# Fitting a nanobody to a bacterial deaminase-reductase domain protein

A glutamine on one of the target's helices is the landmark of this site: the starting nanobody reaches it with both CDR1 and CDR3, through hydrogen bonds as well as packing. The target is a bacterial bifunctional deaminase-reductase C-terminal domain-containing protein.

Target sequence: MKCSVFIATSADGYIATPEGGVDWLQTAGNPKAEMGNNADMGFNAFIDSVDCMIMGRKCMEVIAAMHLTPEQWPYRDLPIVVLSKTVRKPLKGLGYHAEIFASDIGDLIKDLEGRGLKHAYVDGGATITSFINRRLINEMTITQAPILLGNGIPLFGTLEHSVMLEKPESMVFPNGFIQYTYSVGYT

Starting nanobody: QVQLVETGGGLVQPGGSLRLSCTASGFTYGDYDDHWVRQAPGKGLEWLSSISGYRGRTSYADSVKGRFTISRDNAKNTLYLQMNSLQPDDTAVYFCARIGLIAGVLTGGYWGQGTQVTVSS

The predicted pose of the binder on its target:
Amino acid sequence: MKCSVFIATSADGYIATPEGGVDWLQTAGNPKAEMGNNADMGFNAFIDSVDCMIMGRKCMEVIAAMHLTPEQWPYRDLPIVVLSKTVRKPLKGLGYHAEIFASDIGDLIKDLEGRGLKHAYVDGGATITSFINRRLINEMTITQAPILLGNGIPLFGTLEHSVMLEKPESMVFPNGFIQYTYSVGYT
Amino acid sequence: QVQLVETGGGLVQPGGSLRLSCTASGFTYGDYDDHWVRQAPGKGLEWLSSISGYRGRTSYADSVKGRFTISRDNAKNTLYLQMNSLQPDDTAVYFCARIGLIAGVLTGGYWGQGTQVTVSS
């Protein structure tokens, strides 16, 4: 099963403020830039390339708190797996797309493969870190906003080993955001 | 910071019309998905209408289709809801909502404070 990351950071490597806020993404960069067909910074093409989504409990809580309508839902009809050993039902606001998985990540991957799923979107810094330490992340797309937060929640927690990133591709958007895509080389 | 402010609510007789406005401020330039939602007394939230950011595609709940029209003036950063043929069961607080989705990150469901619409004879 292929597992890919698509995530935004500050220029100094944070995914959120210490309080968990992401509003700085809304105001970062040049607001008058002509983005054209790149206004989504590649998200629609990415979300169309995956066949399931895996997230941690905190990501689930953030999304549920937005009270999205079906029309506001950006994740298509993707099956969503929420990793939690303590929550037994998805929070209201995730709709029928989400299920809770409480077992080992290796068992999750086997279960998803048994369903015929081939490409997972893995979201949330703690979840991404856990997947890297299990050598499960194959590809990462990181969009860097042109802001230094100075403090916050880092994208990666403790990695057990250094991990090489390979086959770089990059794009600079007119608003000052920079996007990098790598293959992950576990050796 | 970012803000949404609804105006144009009020008291109207059955069969009447109102136009609601929602002014956005503090948001970066972009194509946002904007929505109208209402909450009748003692009820949950009811989605009414949406306008997509990129191409301005509109959608409506069956309960308001044909009576309500969503539109947006990007130059004024203002979202509108034209409400016609109002009935007493349209009585509610009306909210505008905006979803920020930046590089795949949901930045929040931003909500206005709401404006009261009362349809009464």

Numbering runs sequentially along each chain, not by an antibody scheme, and the glutamine is target Q26. Binder CDR3 also lies against nonpolar target residues, including V22, L25, F43, M66 and F177. All structures here are predicted, and every outcome is computed from them rather than measured.

## 1. D31->I

This CDR1 substitution comes out level with the start in the prediction. Binder D31 has no consistent partner in the starting model, whereas isoleucine rests against target D40. Binder Y29 and Y54 gain packing, but Y54 loses its hydrogen bond to target N37. The start remains the running best.

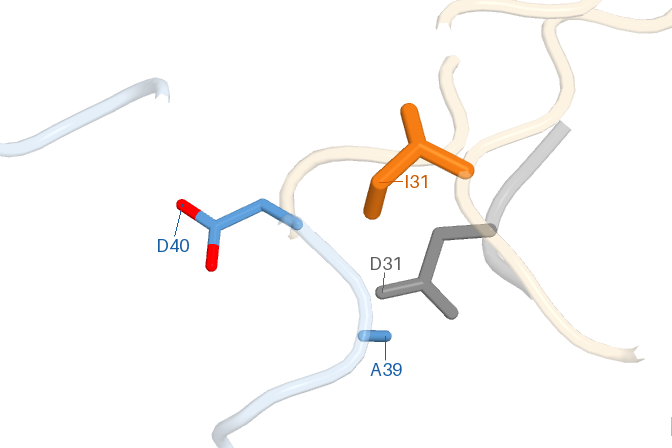
D31->I near target A39 and D40, with the old binder laid onto the new pose, the old side chain gray, the new one orange and target residues blue. Here and below, any dashes link polar atoms that lie close in one sampled model; a bond that most other predictions lack is treated as absent in the text.

## 2. Y32->F

The prediction again shows a tie, and tyrosine stays. Without its hydroxyl, this CDR1 residue loses its hydrogen bond to target Q26 and only grazes it. That bond seems to contribute little.

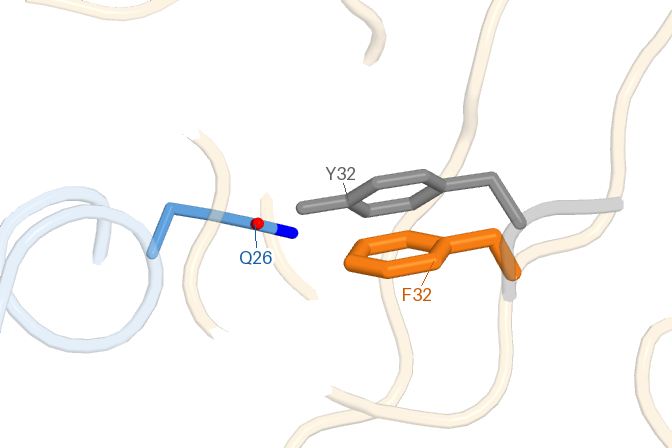
Y32->F beside target Q26.

## 3. G100->E

Glutamate at this CDR3 position comes out ahead in the prediction. Glycine hardly reaches target Q26, while glutamate hydrogen-bonds to it. Several other contacts shift, but giving Q26 a side chain to meet plausibly explains the gain. This variant becomes the running best.

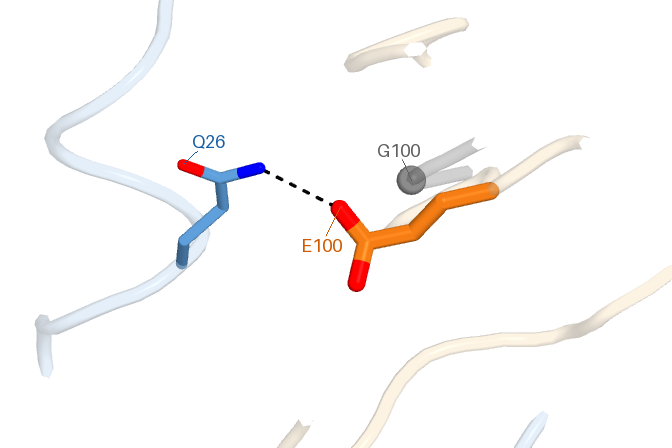
G100->E beside target Q26.

## 4. Y29->N/D31->K

Together these CDR1 substitutions fall far behind in the prediction. In the running best, binder Y29 lies against target N30, P31 and N175, while binder D31 touches target D40 and hydrogen-bonds to target N44. The variant cannot be placed reliably on the target, and this pairing alone cannot show which substitution is responsible.

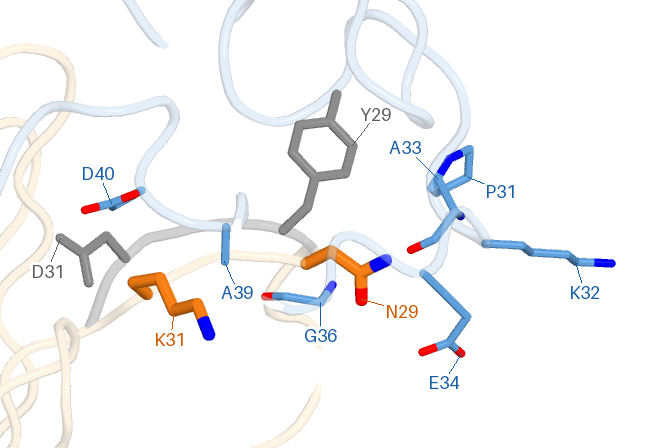
Y29->N/D31->K laid onto the earlier design's pose, near target P31, K32, A39 and D40.

## 5. E100->T

Threonine comes out behind in the prediction, so binder E100 stays. The hydrogen bond to target Q26 survives, and other CDR3 residues even gain contacts, although binder I99 loses target P74. Bonding to Q26 is apparently not enough; threonine's short, branched shape may suit the position less well.

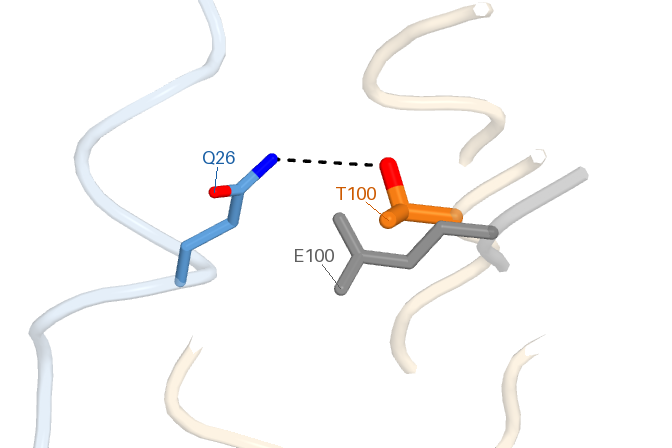
E100->T beside target Q26.

## 6. D31->K

On its own, lysine lands far behind in the prediction. Binder D31 sits near the like charge of target D40, so a positive residue might look attractive, yet no dependable complex emerges. The contacts do not explain why. Lysine could account for the result of variant 4, leaving the effect of Y29->N unknown.

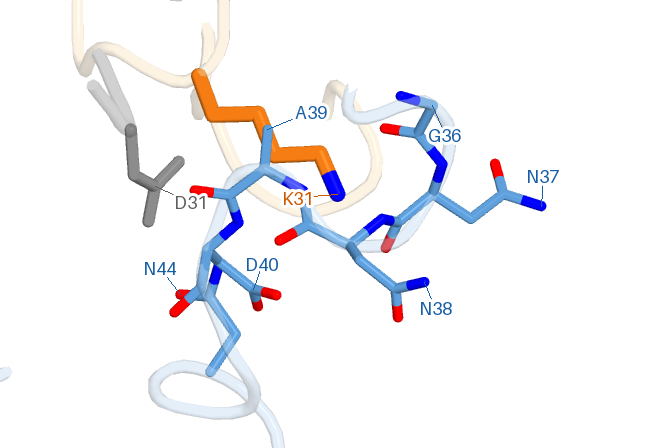
D31->K laid onto the earlier design's pose, near target N37, A39, D40 and N44.

## 7. I99->N

The prediction puts this CDR3 variant behind the running best. Isoleucine lies against target Q72 and P74. Asparagine keeps Q72 and adds a hydrogen bond to its backbone, but gives up P74. The new bond probably fails to repay the loss of nonpolar surface and the cost of taking an amide out of water.

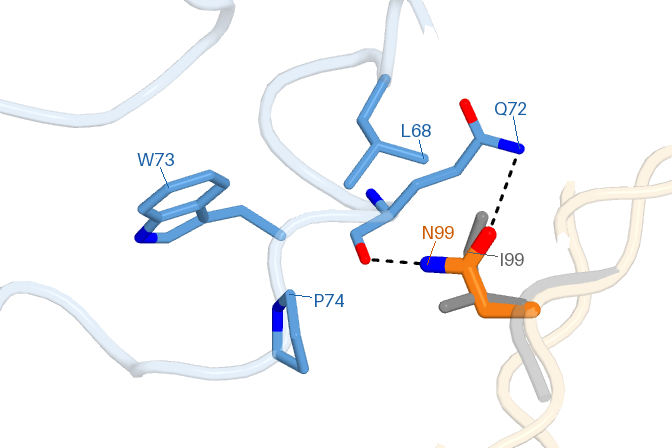
I99->N among target L68, Q72, W73 and P74.

## 8. G104->V

Valine here comes out far behind in the prediction. Binder G104, in CDR3, just brushes target F6, F43 and Y121, and the variant has no trustworthy placement. There may be too little room beside these rings, or the loop may need a backbone shape that glycine adopts most easily.

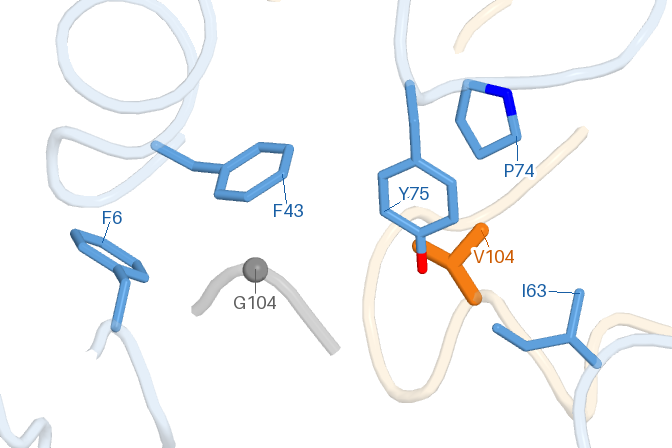
G104->V laid onto the earlier design's pose, near target F6, F43, I63, P74 and Y75.

## 9. Y54->W/L101->H

This pair finishes behind in the prediction. In CDR2, tryptophan meets target N44 and R76, where tyrosine only skimmed target G36. In CDR3, histidine keeps leucine's contact with target P74 but loses target F43. Losing that hydrophobic contact is a plausible cause, though neither substitution is tested alone.

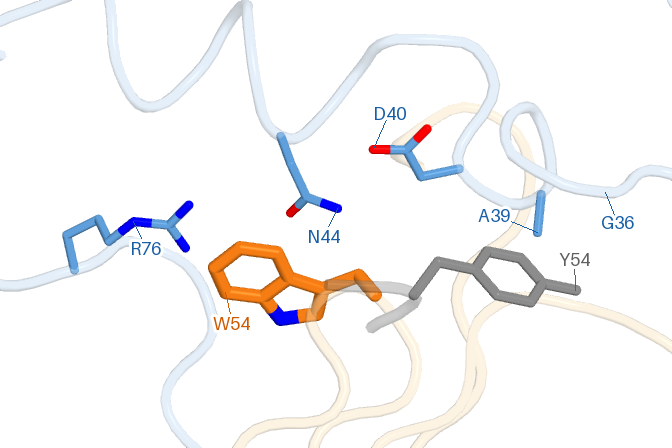
Y54->W near target G36, D40, N44 and R76.

## 10. I99->Y

Tyrosine drops the design far behind in the prediction. Isoleucine's fit against target Q72 and P74 gives way to a complex too uncertain to interpret. Taken with the asparagine result, this suggests that the position suits a nonpolar side chain of moderate size.

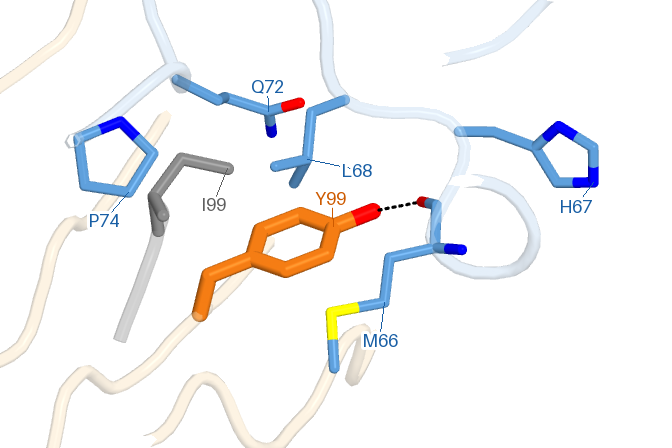
I99->Y near target M66, H67, L68, Q72 and P74.

## 11. G104->F/G108->M

Replacing both CDR3 glycines leaves the variant far behind in the prediction. Binder G104 lightly touches the target's aromatic cluster, and binder G108 grazes target M66; with the larger residues, no reliable arrangement is found. Variant 8 makes position 104 the likelier culprit, but the effect of methionine remains unresolved.

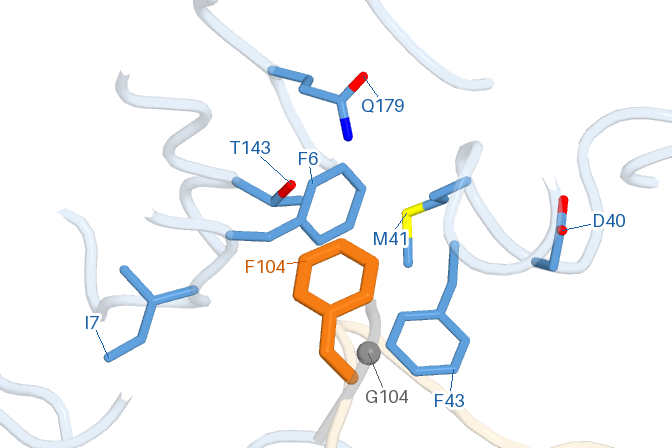
G104->F near target F6, M41, F43 and T143.

## 12. T107->V/G109->N

These CDR3 substitutions come out ahead in the prediction, and both join E100 in the running best. Valine keeps threonine's contacts with target V22, L25 and Q26, offering a methyl in place of a hydroxyl to a largely nonpolar patch. Binder G109 had no regular partner. Asparagine hydrogen-bonds to the backbone of target M66 and H67, bonds to target Q72 and rests on target L68. This network is an appealing explanation, but the gain belongs to the pair.

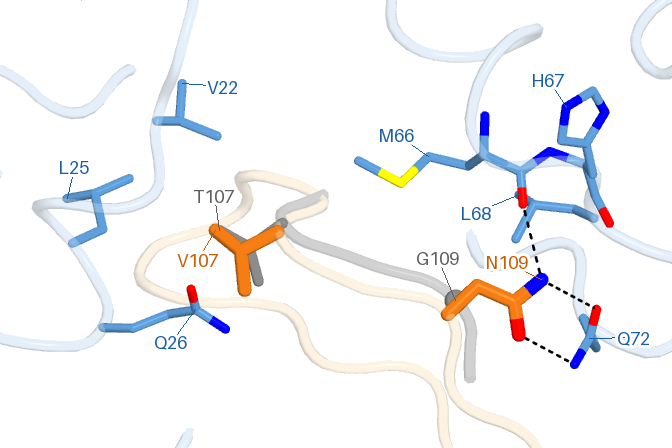
T107->V/G109->N with target V22, L25, Q26, M66, H67, L68 and Q72.

## 13. D31->G

Glycine makes no clear difference in the prediction and is not kept. It removes aspartate's packing against target A39 and D40, along with the like-charge pairing, leaving a faint touch on A39. These effects may cancel, or both may be small.

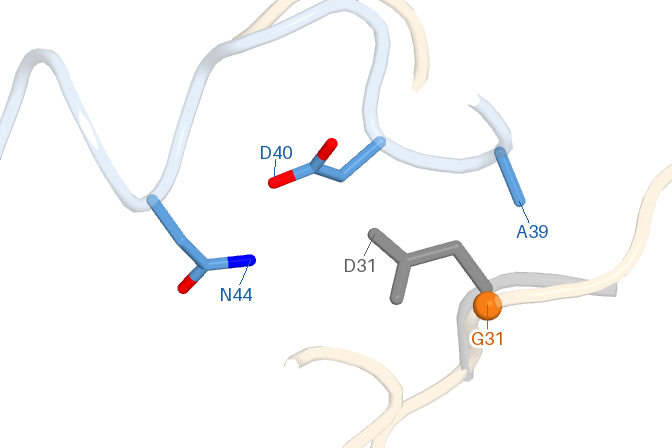
D31->G near target A39, D40 and N44.

## 14. D31->A/N109->Q

This combination trails the running best in the prediction. Alanine preserves contact with target A39 and D40 without the negative charge. Glutamine retains target L68 and Q72 but loses the backbone hydrogen bonds to target M66 and H67. Since other uncharged residues are tolerated at binder position 31, suspicion falls on glutamine.

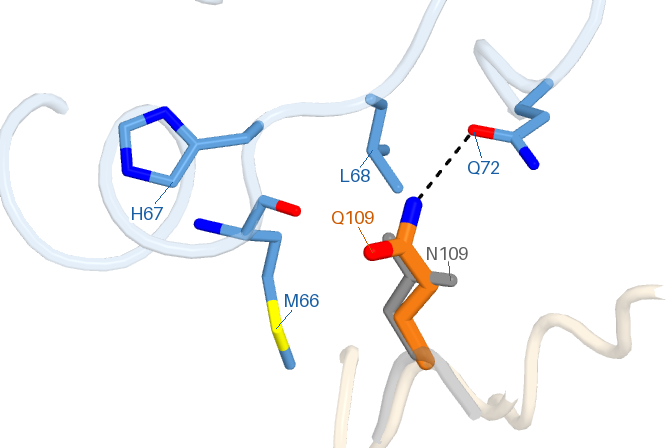
N109->Q near target M66, H67, L68 and Q72.

## 15. E100->L

Leucine moves ahead in the prediction and enters the running best. It trades glutamate's hydrogen bond to target Q26 for packing against the same residue. Binder Y29 also gains hydrogen bonds to the backbone of target L25 and Q26 and packs against L25, which binder V107 releases.

Glutamate outranks glycine and threonine, and leucine now outranks glutamate. A reasonable inference is that reach and shape matter more here than a hydrogen bond, perhaps partly through how CDR1 settles.

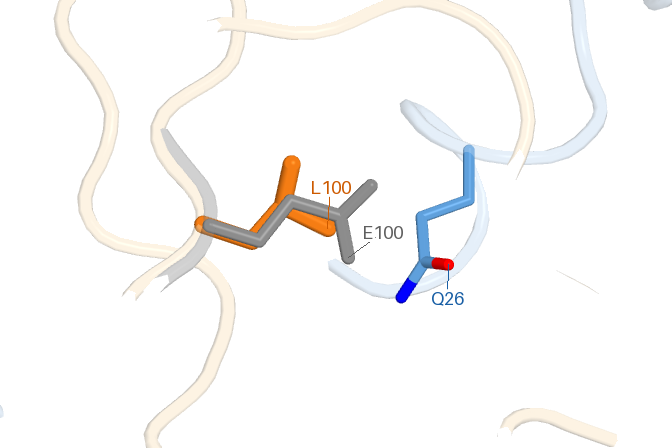
E100->L beside target Q26.

## 16. N109->Q

Tested alone, glutamine comes out behind in the prediction, so asparagine stays. Contacts with target L68 and Q72 persist, but the backbone bonds to target M66 and H67 disappear again, as does packing against M66. The extra methylene probably carries the amide past the spot where it fits the backbone.

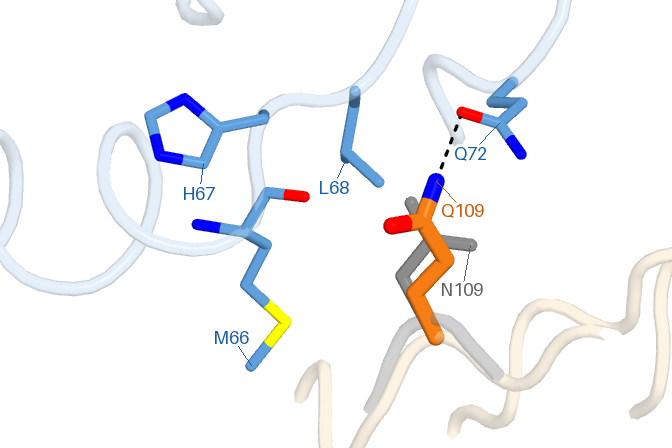
N109->Q beside target M66, H67, L68 and Q72.

## What this target wants from a binder

The best design overall is variant 15, carrying G100->L/T107->V/G109->N relative to the start. It comes out far ahead of the starting nanobody in the prediction, with a confidently modelled interface.

Final nanobody: QVQLVETGGGLVQPGGSLRLSCTASGFTYGDYDDHWVRQAPGKGLEWLSSISGYRGRTSYADSVKGRFTISRDNAKNTLYLQMNSLQPDDTAVYFCARILLIAGVLVGNYWGQGTQVTVSS

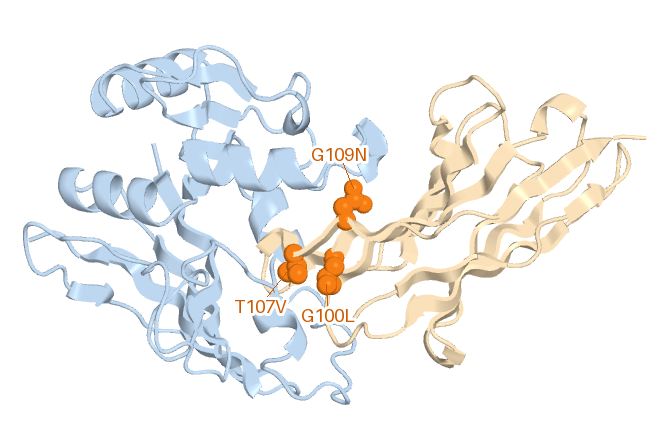
The whole final complex, with the target pale blue, the binder pale orange and the side chains that differ from the start as orange spheres.

The predictions favor a largely aliphatic CDR3. Binder L100 and V107 lie against target Q26, while binder I102 and V105 cover target L25. Binder I99 meets target L68 and Q72, binder L101 meets target F43 and P74, and binder L106 meets target I63 and M66.

Polar groups appear most useful where their geometry fits. At binder position 109, the predictions prefer asparagine, whose short amide reaches the backbone of target M66 and H67. In CDR1, binder Y29 combines backbone hydrogen bonds with broad packing, though no variant isolates its contribution.

The predictions also favor keeping glycine at binder position 104, and avoiding lysine at 31, asparagine or tyrosine at 99, threonine at 100 and glutamine at 109.